Designing a minibinder against a bacterial YCII-related domain-containing protein

A methionine sits on a helix of the target, a bacterial YCII-related domain-containing protein, offering a flexible, nonpolar side chain amid charged and polar neighbors.

Target sequence: MKYMLLICRDEQAWDRLSVTERQQIYGESMELAQELTSRGQYLGGSPLHPSSSATSVRVRDGKRLVTDGPFAETREQLGGYMLIDVKDLDEAIAIAARIPLARTSTVEVRPVREGPPK

Starting binder, 92 residues: DFRRELKRLIRIARRTNSEPLAFIVDELEEILDDDDDDDDDDEMEMVAAAFEYAYENKYSRLDDDEADLLLEIWRLLSAVNERQERRRARRQ

Predicted structure:
């Protein structure tokens, strides 16, 4: 079963971290990804640029509405993702708990629908 | 042994021959050429900045061998940082 892990962070808190602290978070994330890859459980993932780089797009009455910034202005913002293929939700939660940002922020676990895209 | 690990990492980097990571491999090779490590803090800080840039901007485009190289660079940085922390603690 495929799960999207949506890795969030408090961007102000992130900016206050030292280089060493950010390296630790990144290194631990890469170690987890390598382990999942060796098990055939990792389908892809990446850090994302800050929410300030986001562009939000809507279409209303045939008109494109484009705004700078994320869809929602929240304390925690999407900062990365992992797509995994695991046995069940319990295994997905166990993996999400190993992501270093789960200790200080949130990892949202979302099952991916099987079959053709919408 | 740091120098042994650095030589091992350089061999991996040469085999990988990664265009996206070539800039950080150049930093590692400069460190290997320097026998005195007292001024290496600035060089290791440059490698640390290069690692952060590579992860933030290039990781999604790396193949498996390139991703493994970047992970090994992080392991070297972590080992160096721990060694320097121990040396400072002993002097105080």

All structures and binding effects here are computed predictions, not experimental measurements.

That methionine is target Met30. In the starting model, binder Phe51, Tyr55 and Tyr59 of helix 3 and Leu70 and Leu71 of helix 4 gather around it, with salt bridges to target Arg22 and Glu31 nearby. Each variant carries substitutions in the binder and is compared with the template, the best design so far.

1. Q: What does p.Glu52Arg + p.Leu77Asn do in helices 3 and 4? A: It is predicted to weaken binding greatly. Binder Glu52 forms a salt bridge with target Arg22, while binder Leu77 only grazes target Gln23. The variant cannot be placed reliably, so its contacts are unknown, but an arginine facing another arginine plausibly brings repulsion. The starting design remains the template.

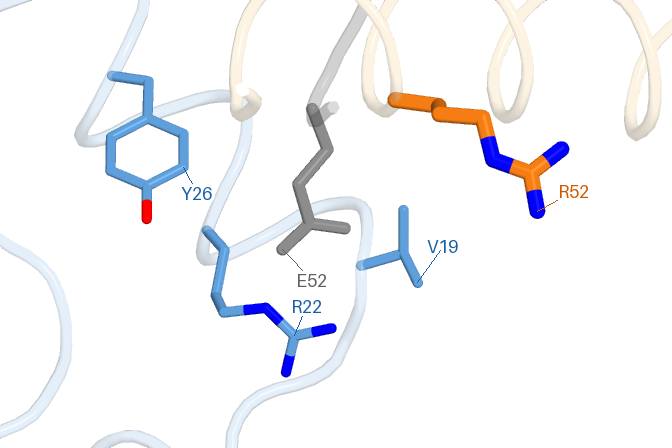
Binder p.Glu52Arg near target Val19, Arg22 and Tyr26, with the old side chain gray, the new one orange and target residues blue. In every panel, a dashed line is a polar contact in that particular model; some don't hold up in repeat predictions, and the text doesn't count them.

2. Q: How does p.Ser60Lys + p.Arg75Leu fare, again with one substitution in each helix? A: The modelled interface deteriorates sharply, and no dependable arrangement emerges. Binder Ser60 hardly reaches target Ser46, but binder Arg75 makes a salt bridge with target Glu31 and a hydrogen bond to Gln34. Leucine can make neither, which is the likelier source of the loss.

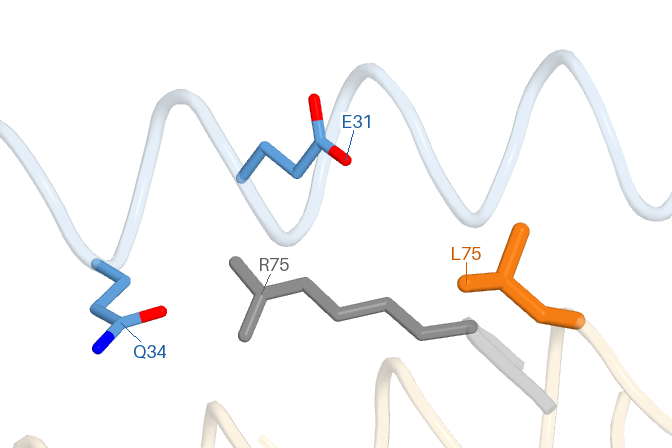
Binder p.Arg75Leu beside target Glu31 and Gln34.

3. Q: What follows when two alanines, in helices 3 and 4, change through p.Ala48Ser + p.Ala67Phe? A: The variant is predicted to bind far more tightly. Binder Ala48 only brushes target Val19 and Gln23, whereas serine hydrogen-bonds to Gln23. Binder Ala67 has no lasting contact, whereas phenylalanine lies against target Met30, a good partner for an aromatic ring. Binder Tyr59 meanwhile leaves Met30 for target Ser46 and Pro47. Either substitution, or both, may account for the gain, and both enter the template.

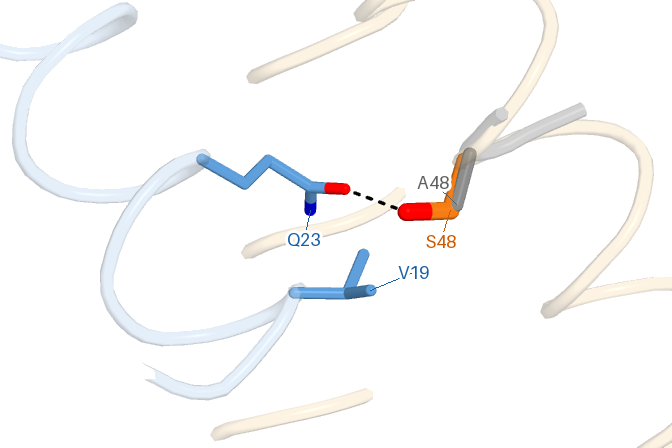
Binder p.Ala48Ser beside target Val19 and Gln23.

4. Q: What about p.Leu70Phe + p.Leu77Val, at two leucines of helix 4? A: The pair is computed to be highly unfavorable and leaves the binding mode uncertain. Binder Leu70 rests on target Met30, where a rigid ring may fit less well. Binder Leu77 has little contact with target Gln23, but valine is a poorer helix former and could also contribute.

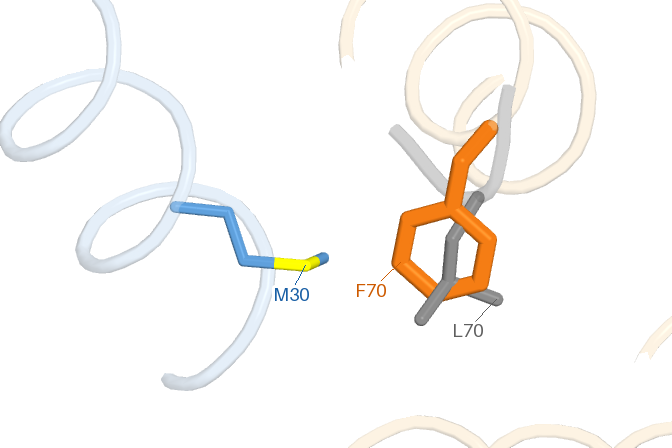
Binder p.Leu70Phe beside target Met30.

5. Q: What happens to helix 3 with p.Tyr55Ser + p.Tyr59Ala? A: Much weaker binding is predicted, with no trustworthy model of the complex. Binder Tyr55 covers target Tyr26, Met30 and Pro47. Binder Tyr59 lies on target Ser46 and Pro47 and hydrogen-bonds to Tyr42. Such small replacements presumably leave this stretch from helix to strand uncovered.

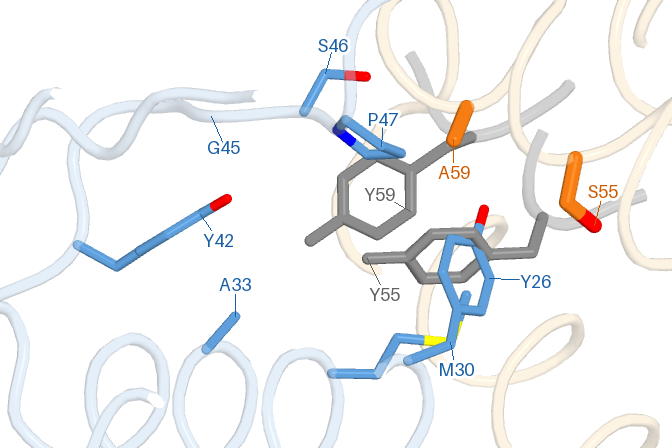
Binder p.Tyr55Ser + p.Tyr59Ala near target Tyr26, Met30, Tyr42, Ser46 and Pro47.

6. Q: What is the effect of p.Glu52Gln + p.Arg75Tyr, which removes a charge from each interface helix? A: It is predicted to be strongly deleterious, and the binder's placement becomes unreliable. Neither new side chain can reproduce the template's salt bridges, binder Glu52 to target Arg22 and binder Arg75 to target Glu31. The loss of Arg75 is shared with variant 2 and may be the common cause.

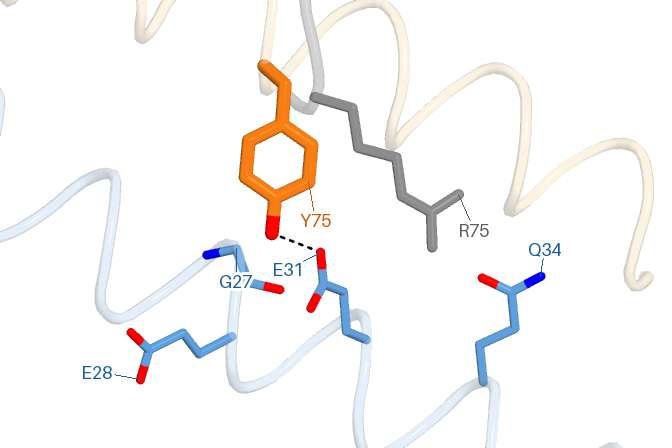
Binder p.Arg75Tyr near target Gly27, Glu28, Glu31 and Gln34.

7. Q: How does helix 3 respond to p.Phe51Trp + p.Glu56Ser? A: The modelled interface deteriorates greatly, too far for new contacts to be read. Binder Phe51 nestles among target Gln23, Tyr26 and Met30, where tryptophan may be too bulky. Binder Glu56 both leans on and hydrogen-bonds to target Tyr26, which serine is probably too short to reach.

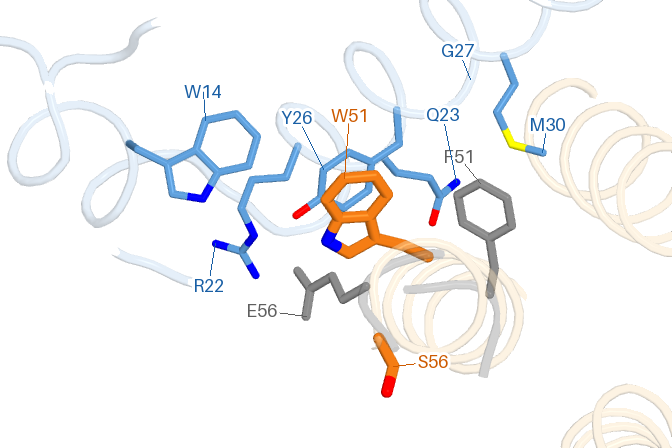
Binder p.Phe51Trp + p.Glu56Ser near target Gln23, Tyr26, Gly27 and Met30.

8. Q: What comes of p.Phe51Ser + p.Phe67Tyr, altering a phenylalanine in each interface helix? A: This is predicted to weaken binding severely, and no clear docking position results. Both binder rings touch target Met30 in the template. Serine gives up most of the nonpolar surface at position 51, while tyrosine adds a hydroxyl at 67 that may lack a partner.

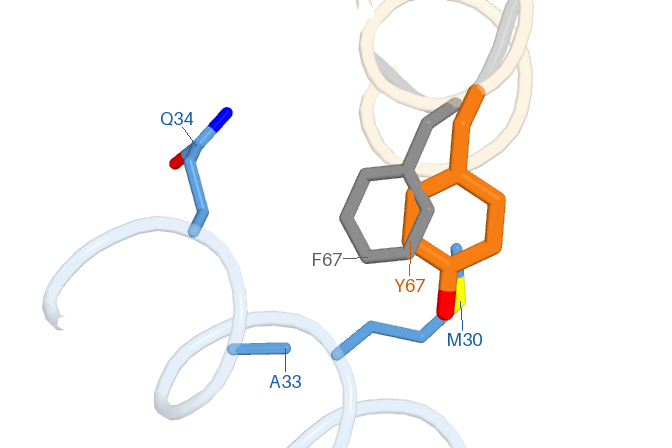
Binder p.Phe67Tyr near target Met30, Ala33 and Gln34.

9. Q: How does p.Glu52Arg + p.Tyr59Asn, within helix 3, compare with the template? A: It is computed to be very unfavorable, with an unresolved binding mode. As in variant 1, binder Arg52 may repel target Arg22. Asparagine can form hydrogen bonds, but probably lacks the reach and flat face with which binder Tyr59 engages target Tyr42, Ser46 and Pro47.

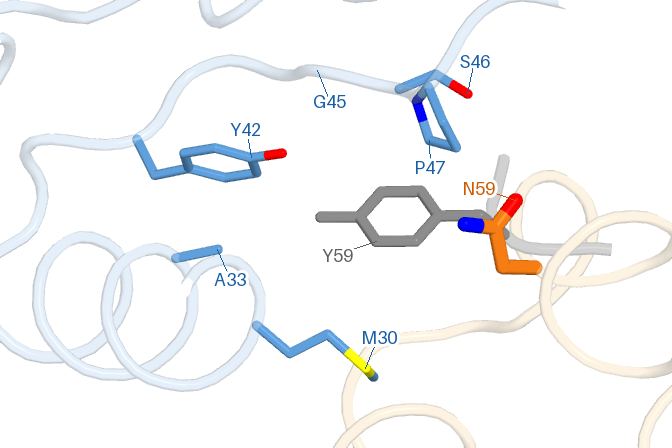
Binder p.Tyr59Asn near target Tyr42, Gly45, Ser46 and Pro47.

10. Q: What does p.Tyr55Glu + p.Glu85Asp bring to helices 3 and 4? A: The variant is predicted to bind far more weakly and has no credible fit on the target. Binder Glu85 makes no sustained contact, so suspicion falls on binder position 55. A carboxylate there would replace a ring against the largely nonpolar patch of target Tyr26, Met30 and Pro47.

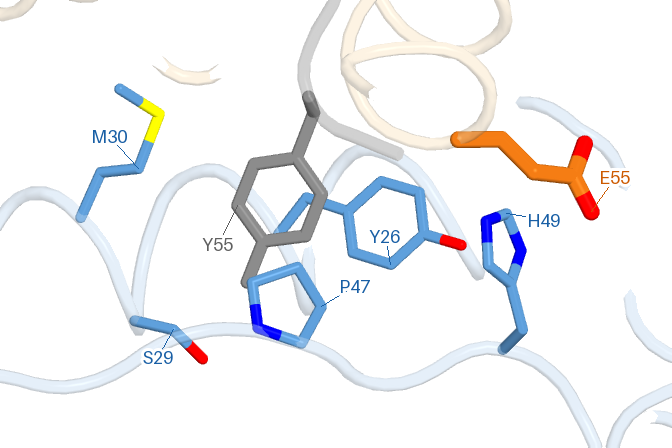
Binder p.Tyr55Glu near target Tyr26, Met30, Pro47 and His49.

11. Q: What happens when two glutamates of helix 3 change through p.Glu43Ile + p.Glu52Met? A: The modelled interface improves. Binder position 43 makes no regular target contact before or after. At binder position 52, glutamate's salt bridge to target Arg22 and contact with Tyr26 give way to methionine lying along Arg22, Gln23 and Tyr26. That salt bridge is thus dispensable here, perhaps because methionine covers the nonpolar portions of these side chains, though Ile43 could help indirectly. Both substitutions join the template.

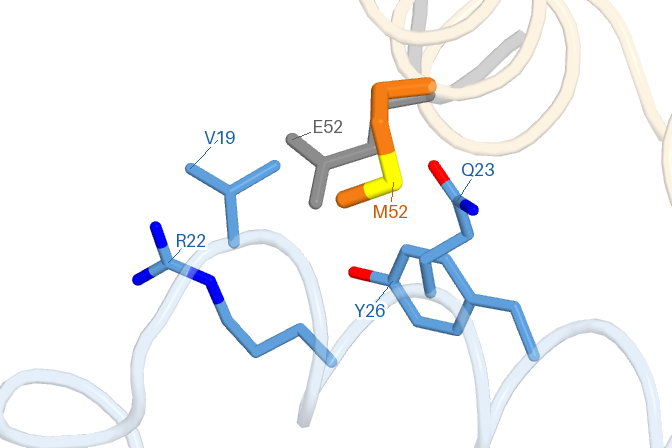
Binder p.Glu52Met near target Val19, Arg22, Gln23 and Tyr26.

12. Q: What is the result of p.Tyr59Trp + p.Phe67Leu, in helices 3 and 4? A: It is predicted to be heavily deleterious. Binder Tyr59 lies along target Gly45, Ser46 and Pro47. Tryptophan keeps the latter two contacts, reaches Met30 and Ala33, and hydrogen-bonds to the Gly45 backbone. However, binder Leu67 scarcely meets target Met30, and binder Arg75 loses its hydrogen bond to target Gln34. These losses along helix 4 may outweigh the added contacts.

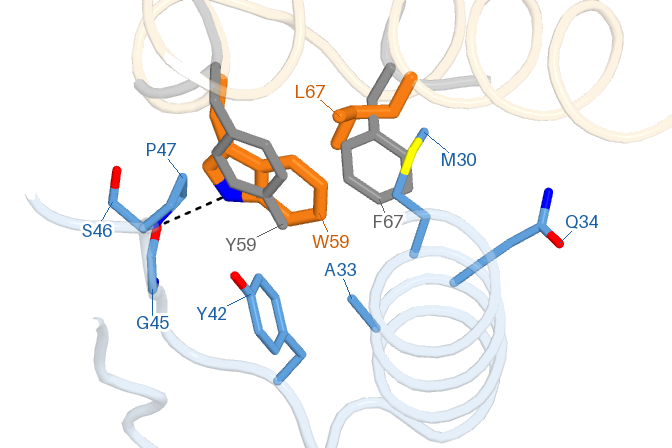
Binder p.Tyr59Trp + p.Phe67Leu near target Met30, Ala33, Gln34, Gly45, Ser46 and Pro47.

13. Q: Where does p.Thr16Leu + p.Trp74Tyr, in helices 1 and 4, take the design? A: It is predicted to strengthen binding. Binder position 16 has no persistent target contact in either form. Binder Trp74 touches target Gln23, Gly27 and Glu31 and hydrogen-bonds to the Gln23 backbone. Tyrosine gives up that bond and the Glu31 contact, settling on Gln23, Gln24 and Gly27. The contacts alone do not explain the gain; the smaller ring may sit better over the glycine, or leucine may steady helix 1. The template takes both.

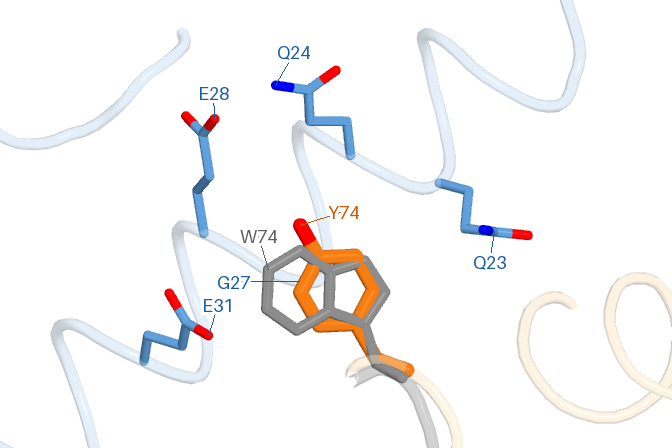
Binder p.Trp74Tyr near target Gln23, Gln24, Gly27 and Glu31.

14. Q: How does p.Glu56Leu + p.Phe67Tyr, in helices 3 and 4, turn out? A: Binding is predicted to weaken greatly, and the complex is poorly defined. Leucine cannot keep the hydrogen bond from binder Glu56 to target Tyr26. Binder Tyr67 again brings a hydroxyl near target Met30, as in variant 8, so either substitution could be responsible.

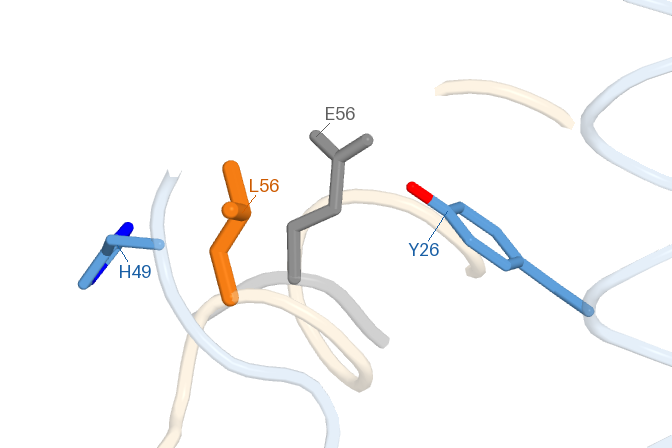
Binder p.Glu56Leu beside target Tyr26 and His49.

15. Q: What do serines in helices 3 and 4 do in p.Tyr55Ser + p.Tyr74Ser? A: They are computed to be strongly unfavorable, leaving the binder without a convincing position. Binder Tyr55 spans target Tyr26, Met30 and Pro47, and binder Tyr74 covers target Gln23, Gln24 and Gly27. Serine retains a hydroxyl, but the rings probably supply the fit.

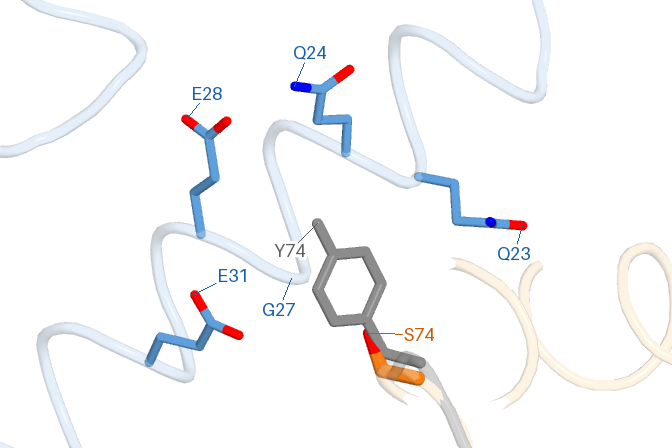
Binder p.Tyr74Ser near target Gln23, Gln24 and Gly27.

16. Q: How does helix 4 take p.Phe67Trp + p.Leu70Ile? A: The modelled interface deteriorates badly, and the new contacts cannot be assigned. Binder Phe67 and Leu70 both press on target Met30. The replacements remain hydrophobic, which suggests that shape matters: tryptophan is larger, and isoleucine branches closer to the backbone.

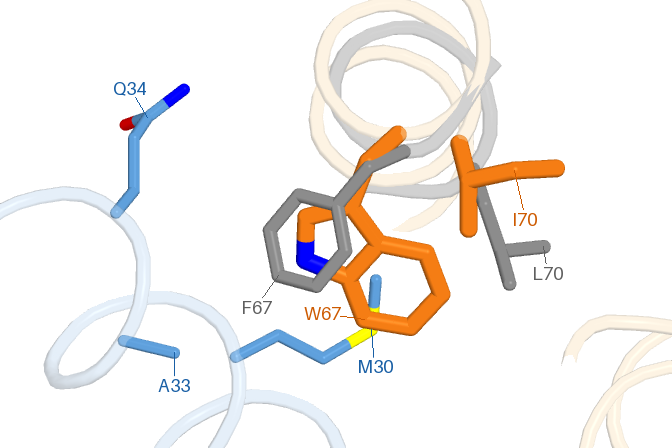
Binder p.Phe67Trp + p.Leu70Ile near target Met30, Ala33 and Gln34.

17. Q: What follows from p.Glu56Lys + p.Asp68Trp, at acidic positions in helices 3 and 4? A: The design is predicted to bind much more weakly, in no well-determined orientation. Binder Glu56 hydrogen-bonds to target Tyr26, and binder Asp68 to target Gln34. Neither new side chain can accept a hydrogen bond as a carboxylate does, so both links are probably disrupted.

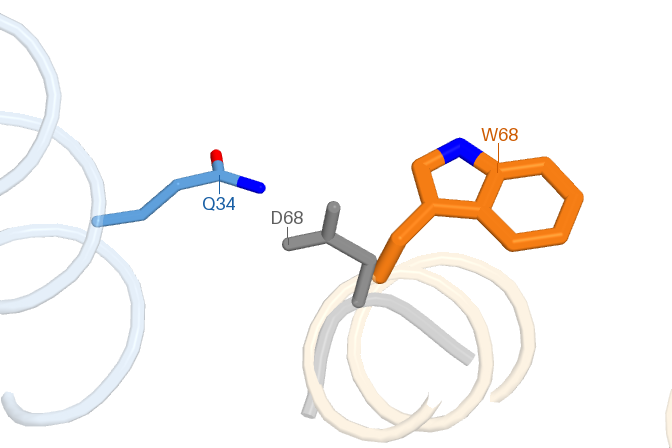
Binder p.Asp68Trp beside target Gln34.

18. Q: What do larger side chains do in helices 3 and 4 with p.Tyr55Trp + p.Leu70Phe? A: They are predicted to be highly deleterious. Binder Trp55 still touches target Tyr26, Met30 and Pro47, and binder Phe70 still touches Met30. However, binder Phe51 loses contact with target Tyr26. Crowding may displace it, although this single lost contact does not fully explain so large a decline.

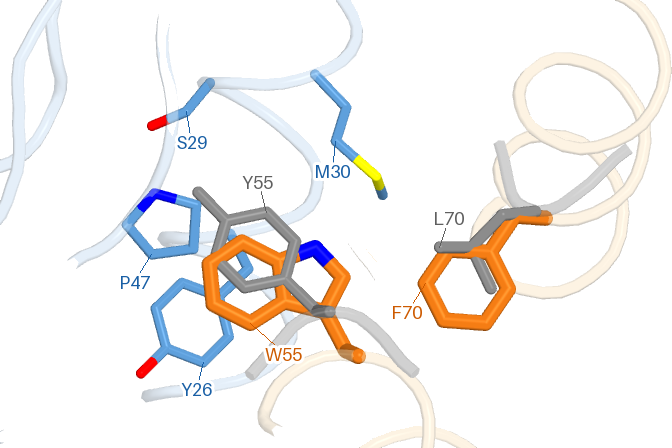
Binder p.Tyr55Trp + p.Leu70Phe near target Tyr26, Ser29, Met30 and Pro47.

The best design overall is variant 13, carrying p.Thr16Leu + p.Glu43Ile + p.Ala48Ser + p.Glu52Met + p.Ala67Phe + p.Trp74Tyr. It is predicted to bind far more tightly than the starting design, with a confidently modelled interface.

Its sequence: DFRRELKRLIRIARRLNSEPLAFIVDELEEILDDDDDDDDDDIMEMVSAAFMYAYENKYSRLDDDEFDLLLEIYRLLSAVNERQERRRARRQ

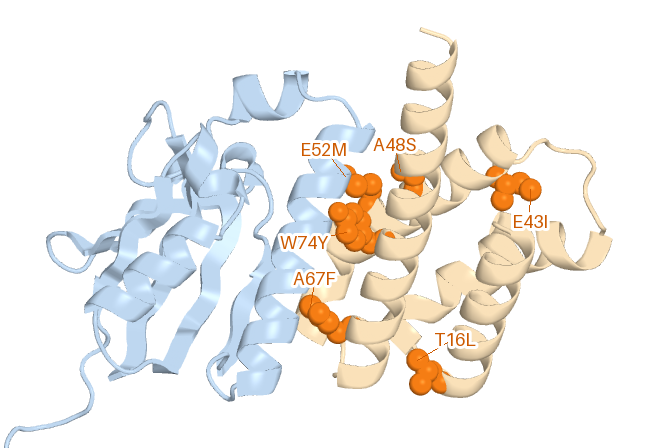
The whole final complex, with the target pale blue, the binder pale orange and side chains that differ from the start as orange spheres.

What does this target want from a binder? Because substitutions come in pairs, each positional preference is an inference. The predictions favor a closely fitted nonpolar cluster around target Met30, made of binder Phe51, Tyr55, Phe67, Leu70 and Leu71. Beside it, they favor binder Tyr59 over target Ser46 and Pro47 and within hydrogen-bonding reach of Tyr42, flexible binder Met52 along target Arg22, Gln23 and Tyr26, and binder Tyr74 over target Gly27. Binder Leu77 adds contact with target Gln23.

Around the edge, the predictions favor polar partners: binder Ser48 for target Gln23, binder Glu56 for target Tyr26, binder Asp68 for target Gln34, and binder Arg75 for target Glu31 and Gln34. They disfavor shrinking the aromatic side chains to small or polar ones, enlarging or reshaping the cluster around target Met30, placing an arginine opposite target Arg22, and giving up binder Glu56 or Arg75.